Researcher: The target is a nuclear transport factor 2 family protein from Alphaproteobacteria. The site combines a helical stretch near the start of the chain with neighboring strands, and the binder is a nanobody.

Target sequence: MRRGGAEMDASAVTEMRTFDAISAQAVAYSEAVYYAREDVFADMCHDQFSMTLVNDDGTTRHWDKAAYLARVSGRTPFSGDASYEILGIDVSGDCMARVHLWVDVPPARYEDHLGFVLTDGSWKLLTKVFRTAARLDAAE

Starting nanobody: EVQLVESGGGLVQPGRSLTLSCAASGFSVDTYVMGWYRQAPGKQRELVAAIFRDVTSRADSVKGRFTISRDNAKNSIYLQMNSLRPEDTALYYCAAYEKFGDKLYWGQGTQVTVSS

Predicted structure:
């Protein structure tokens, strides 16, 4: 009977490669939000990207890729170290992943649910659903 | 030469805690994606937890109970296992993923047995 080591190794390589790739995208995303790096989102976002803010009253606002790029380019980047934390990564099949994080865009802290999909060998950000998680101290 | 040496396995009662250690040599643990896998008798090896820099992931079956961590000064990773259950009984392997070679290195494994 053959040992399952070779198949297990291939499956494990895929799992670890995907975790590495999604981790890198989550960090790049968070820094790009903090520093207002529109050029990063132009590359990272899928052509069909959609972004949805969920307000406390349940209403929503929506942006497509072009609108999100415009929103980012209209912000002044913050100085110092980017303020964020990656709370979780889940990979589903070999083709999609979700990332849960918070990131600061003072005076707000946002909580993001990100959806990534594998497209032509690259992990692209397809969806962002987010809410204001907190108002940061004093500076409005 | 990349080497990974696990330790800290043993026989423990359900509900107790255990800490596994993986000492690495031949590379720095903060430069590779590191992880813990486990293999129970008759089952396939499964990913338990992974870590790279400040990012971690854990299998659903161990969320809230297991924590992976890294100590760069000791060039080691750890798996803190709390609230152990009989189904956690397995041979636990440390793994290191080399991105540019797209390959894994494995330790020899350390046995964890959870029974009354």
């Amino acid at each position: 009977m053959r040992r399952g080591g070779a198949e297990m190794d291939a499956s494990a390589v895929t799992e670890m490669r995907t975790f590495d790739a999604i981790s890198a995208q989550a960090v790049a995303y968070s820094e790009a939000v903090y520093y207002a790096r529109e050029d990063v989102f132009a590359d990272m976002c899928h052509d069909q990207f959609s972004m949805t803010l969920v307000n406390d009253d349940g209403t929503t606002r929506h942006w497509d890729k072009a609108a999100y790029l415009a929103r980012v380019s209209g912000r002044t980047p913050f100085s110092g170290d980017a303020s964020y934390e990656i709370l979780g990564i889940d990979v589903s099949g070999d083709c999609m992943a979700r990332v849960h994080l918070w990131v600061d865009v003072p005076p707000a802290r946002y909580e993001d649910h990100l959806g990534f999909v594998l497209t032509d060998g690259s992990w692209k950000l397809l969806t962002k659903v987010f809410r204001t998680a907190a108002r940061l101290d004093a500076a409005e | 030469e990349v080497q990974l040496v696990e330790s800290g396995g043993g026989l423990v009662q359900p509900g107790r805690s255990l800490t596994l250690s993986c000492a690495a040599s031949g590379f720095s643990v903060d430069t590779y994606v590191m992880g813990w896998y486990r293999q129970a008798p008759g089952k396939q090896r499964e990913l338990v937890a992974a870590i790279f820099r400040d990012v971690t992931s854990r299998a659903d079956s161990v969320k809230g109970r297991f924590t992976i961590s890294r100590d760069n000064a000791k060039n080691s990773i750890y798996l803190q296992m709390n609230s152990l259950r009989p189904e956690d009984t397995a041979l636990y392997y440390c793994a290191a993923y080399e991105k540019f070679g797209d390959k894994l290195y494995w330790g020899q494994g350390t046995q964890v047995t959870v029974s009354s």

Modeller: Numbering runs sequentially along each chain, without an antibody scheme. Every structure here is predicted, and every outcome comes from comparing computed interfaces rather than from measurement. Each design is compared with the baseline, the best one so far.

Researcher: What does K99R in CDR3 do?

Modeller: It comes out level in the prediction. Lysine and arginine both form a salt bridge with the target's Asp20, so either positive group seems to serve. The baseline keeps lysine.

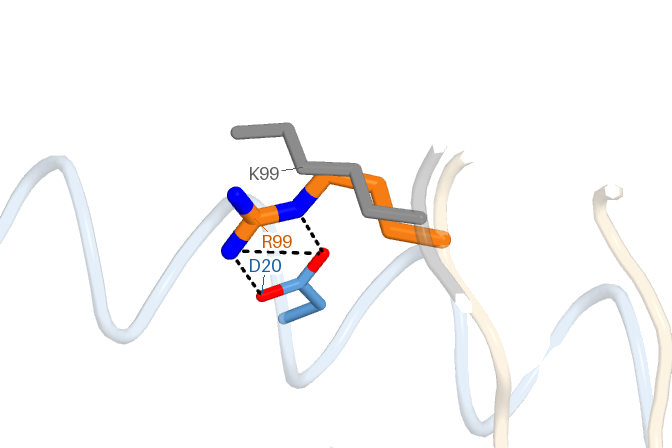
K99R beside Asp20, with the old side chain in gray, the new one in orange and the target residue in blue. These views use one predicted model apiece and draw its polar contacts as dashes; only those that persist from model to model count as bonds in the text.

Researcher: And Y97K, in the same loop?

Modeller: The calculation disfavors it. Tyrosine rests against the target's Met16 and Arg17. Lysine keeps both and adds Val13, but the binder's Leu104 loses contact with Met16. A positive charge probably sits poorly between nonpolar side chains and an arginine, so tyrosine stays.

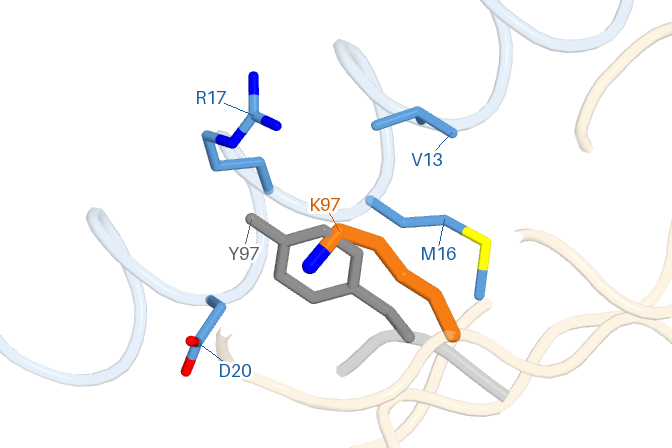
Y97K with the target's Val13, Met16, Arg17 and Asp20.

Researcher: How does T56I in CDR2 fare?

Modeller: The prediction is essentially unchanged, and threonine is retained. It only grazes the target's Phe19, while isoleucine brushes Gly88 and Ile89 as well. Neither side chain appears close enough to contribute much.

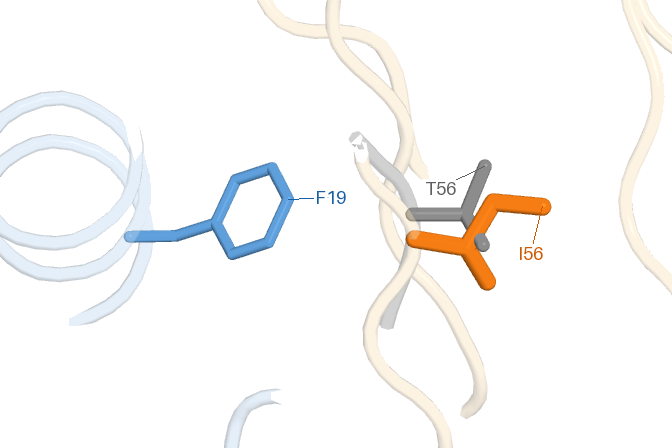
T56I near the target's Phe19.

Researcher: What about G35Y in CDR1?

Modeller: That design comes out far behind and is dropped. Glycine makes only slight contact with the target's Met16, and with tyrosine the nanobody cannot be placed reliably. There may be no room for a ring here, though there are no dependable new contacts to confirm that.

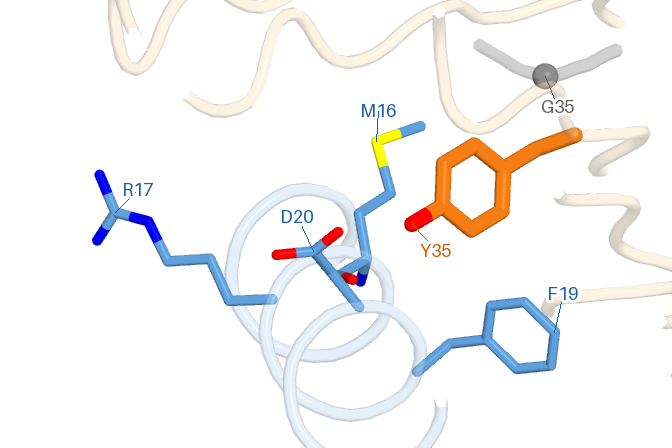
G35Y with the target's Met16, Arg17, Phe19 and Asp20.

Researcher: What happens with A50F in CDR2?

Modeller: It is neither favored nor disfavored, so alanine remains. Alanine lies against the target's Phe19, and phenylalanine also reaches Glu15 and Met16. The binder's Ser57 and Ala95 gain packing on the target's Ile89 and Met16, respectively. The contacts do not explain why this brings no advantage.

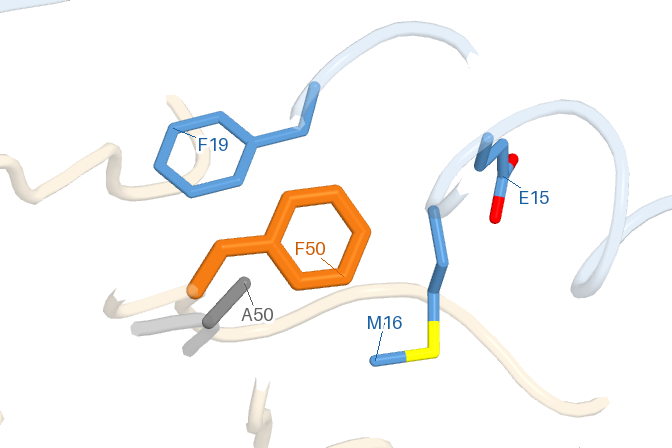
A50F with the target's Glu15, Met16 and Phe19.

Researcher: And V55I, also in CDR2?

Modeller: This one comes out ahead in the prediction and becomes the baseline. Both residues nestle among the target's Phe19, Ser23, Ile86 and Ile89, where helix meets strand. Isoleucine's extra carbon plausibly fills that mostly nonpolar space more fully. The gain comes even though the binder's Tyr37 loses its hydrogen bond to the target's Glu15.

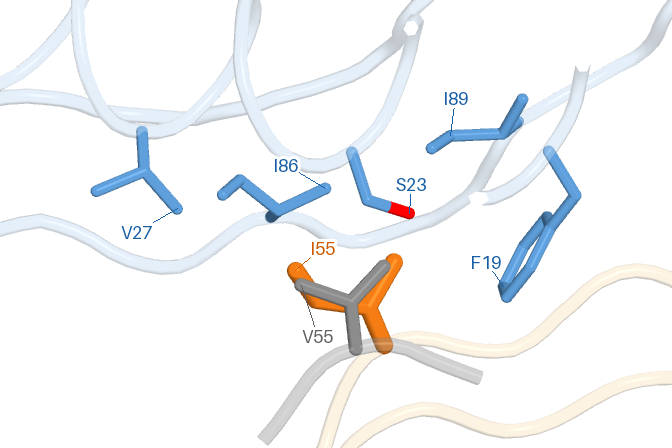
V55I among the target's Phe19, Ser23, Val27, Ile86 and Ile89.

Researcher: With V55I carried forward, what does Y97M do?

Modeller: The calculation favors it, and it joins the baseline. Tyrosine here touches the target's Met16, Arg17 and Asp20, whereas methionine keeps only Met16 and Arg17. Asp20 gains packing from the binder's Lys99 and a hydrogen bond from the backbone of its Phe100, while the backbone of its Leu47 bonds to the target's Glu15. The binder's Asp60 is no longer near the target's like-charged Asp90, though its Asp102 loses a salt bridge to Arg17. A slimmer, flexible, nonpolar side chain may let the surrounding interface settle better.

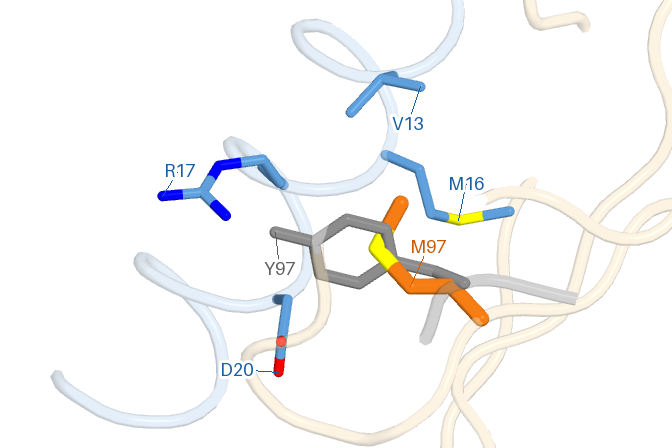
Y97M with the target's Val13, Met16, Arg17 and Asp20.

Researcher: How does K99E compare with that baseline?

Modeller: It falls behind in the prediction. Lysine lies against the target's Asp20 and pairs with its charge, while glutamate puts another negative charge beside it. Given that arginine is tolerated, positive charge seems to be what suits this position. Lysine stays.

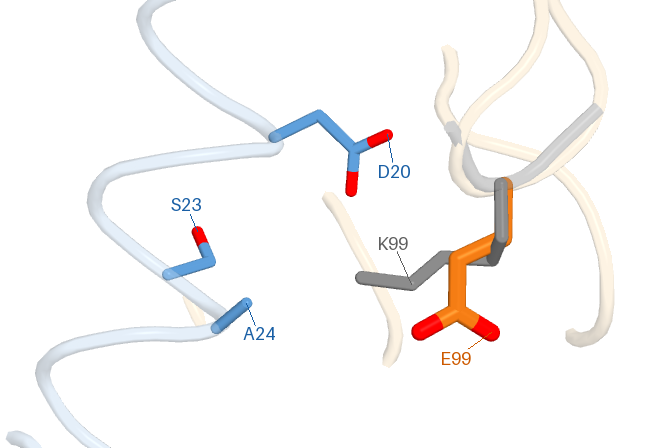
K99E with the target's Asp20, Ser23 and Ala24.

Researcher: And F100I, next along CDR3?

Modeller: It is disfavored and is not kept. Phenylalanine covers the target's Asp20 and Ala24, with its backbone hydrogen-bonded to Asp20. Isoleucine gives those up and merely skims Arg17. Elsewhere, the binder's Tyr37 replaces Leu47 in bonding to the target's Glu15, and its Asp102 gains packing on the target's Val13 and a salt bridge with Arg17. These apparently do not make up for losing the ring.

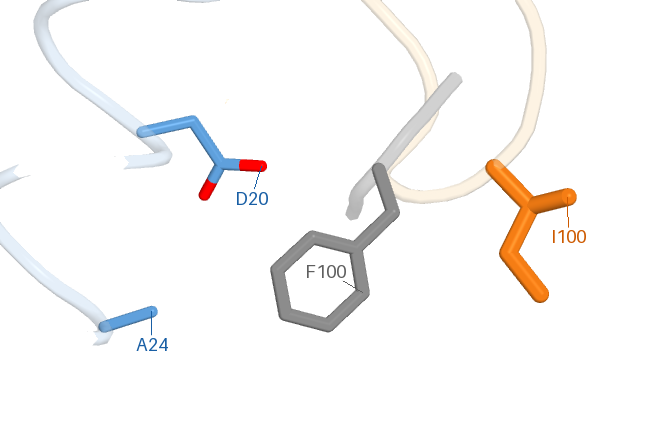
F100I with the target's Asp20 and Ala24.

Researcher: What does R58Y in CDR2 give?

Modeller: A tie in the calculation, so arginine remains. Either side chain has only a glancing contact with the target's Ile89, which suggests a position on the rim of the interface.

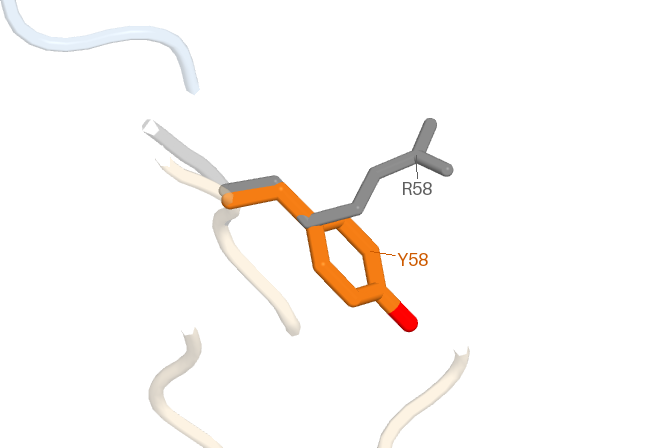
R58Y, with no target residue near enough to draw.

Researcher: What about I55Y?

Modeller: The calculation strongly disfavors it. Tyrosine still meets the target's Ser23 and Ile86 and reaches Val27, but loses isoleucine's contacts with Phe19 and Ile89. The space seems to suit a modest step up from valine, while a long, rigid ring probably cannot fit the same way. Isoleucine is retained.

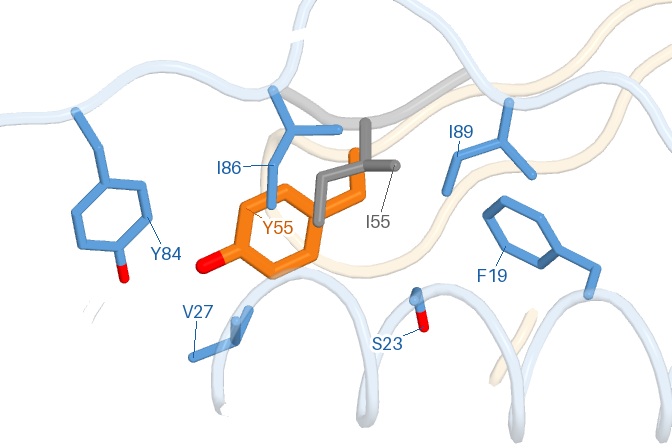
I55Y among the target's Phe19, Ser23, Val27, Tyr84, Ile86 and Ile89.

Researcher: How does L104Y in CDR3 turn out?

Modeller: Far behind in the prediction, so leucine stays. Leucine sits on the target's Ala12, Val13 and Met16, whereas tyrosine holds only Val13 and the nanobody shifts. The binder's Phe100 loses its hold on the target's Asp20 and Ala24. A new salt bridge from the binder's Arg45 to the target's Asp9, and packing of its Leu47 on Met16, do not compensate. The ring is likely too bulky for this helix face.

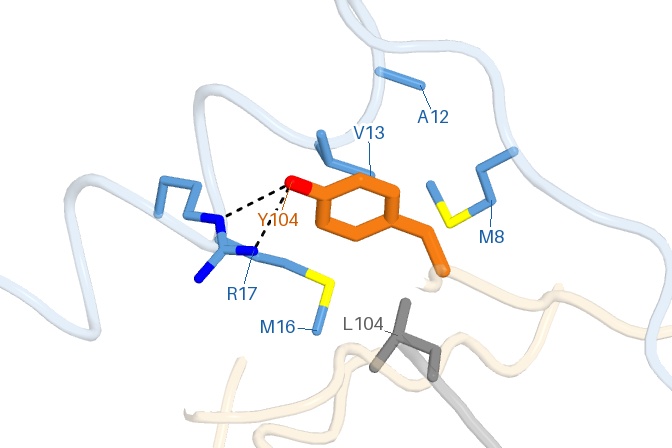
L104Y with the target's Met8, Ala12, Val13, Met16 and Arg17.

Researcher: And V33H in CDR1?

Modeller: That mutation is disfavored, and the baseline keeps valine. Both residues contact the target's Met16, Phe19 and Asp20. With histidine, however, the binder's Lys99 loses its salt bridge and packing with Asp20, and its Phe100 also stops packing there. The larger, more polar side chain may disturb how CDR3 approaches that aspartate.

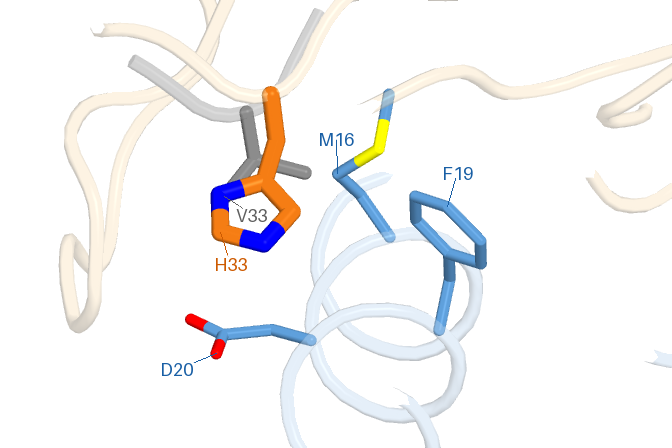
V33H with the target's Met16, Phe19 and Asp20.

Researcher: What does R58V do?

Modeller: It comes out about even and is not adopted. Arginine brushes the target's Ile89, and valine brushes Ile89 and Asp90. The binder's Asp60 comes near Asp90 again, with no evident net cost. As with tyrosine, the side chain here seems to matter little.

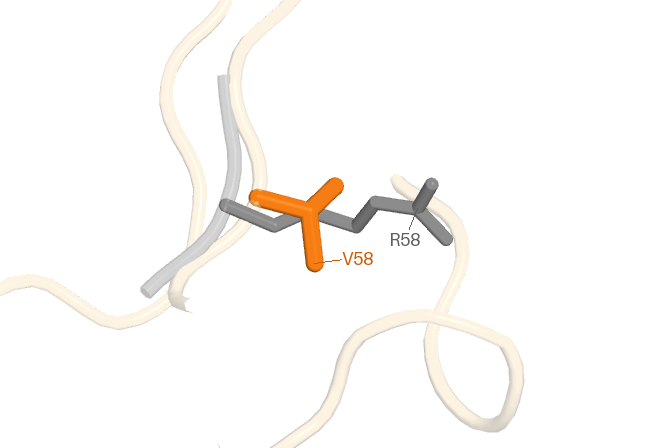
R58V, with no target residue within drawing range.

Researcher: And M97Q?

Modeller: It comes out behind, leaving methionine in place. Glutamine keeps the contact with the target's Met16 but loses Arg17. Since the two side chains are similar in length, polarity is the likelier problem, which also fits the result for lysine.

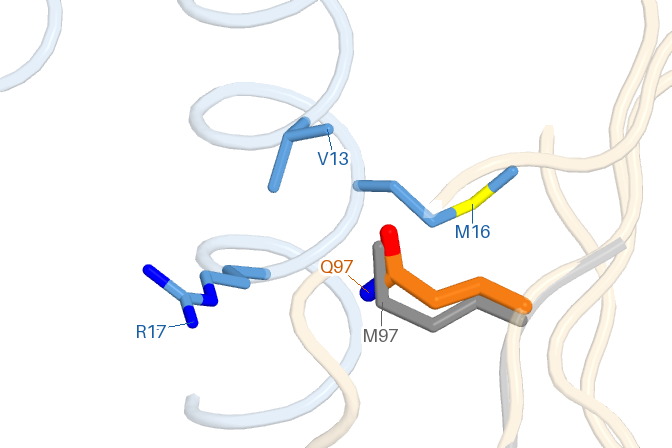
M97Q with the target's Val13, Met16 and Arg17.

Researcher: Which design is best overall?

Modeller: The one carrying V55I and Y97M. It comes out far ahead of the start, and its interface is predicted with confidence.

Final nanobody: EVQLVESGGGLVQPGRSLTLSCAASGFSVDTYVMGWYRQAPGKQRELVAAIFRDITSRADSVKGRFTISRDNAKNSIYLQMNSLRPEDTALYYCAAMEKFGDKLYWGQGTQVTVSS

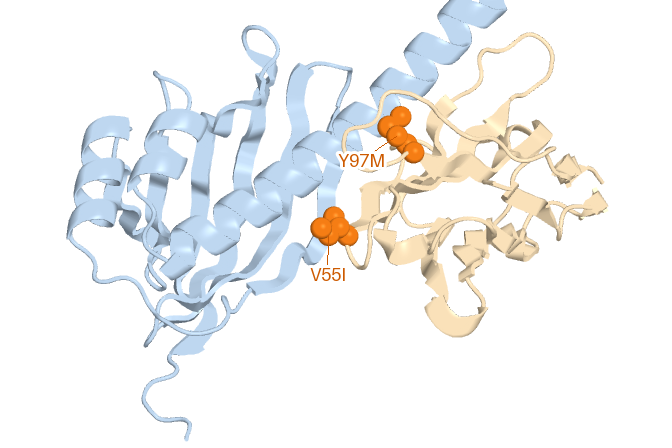
The whole final complex, with the target in pale blue, the binder in pale orange and the side chains changed by V55I and Y97M as orange spheres.

Researcher: So what does this target want from a binder?

Modeller: The predictions favor closely fitted nonpolar side chains along the helix. On the binder, that means isoleucine at 55 between helix and strand, methionine at 97 against the target's Met16 and Arg17, and leucine at 104 over its Ala12, Val13 and Met16. Around the target's Asp20, they favor a positive charge at binder position 99, phenylalanine at 100 and a compact valine at 33. The binder's Thr56 and Ser57 add hydrogen bonds to the backbone of the target's Ile89, while the substitutions at 50, 56 and 58 make little difference. The calculation argues against tyrosine at 35, 55 or 104 most strongly, and also against lysine or glutamine at 97, a negative charge at 99, isoleucine at 100 and histidine at 33.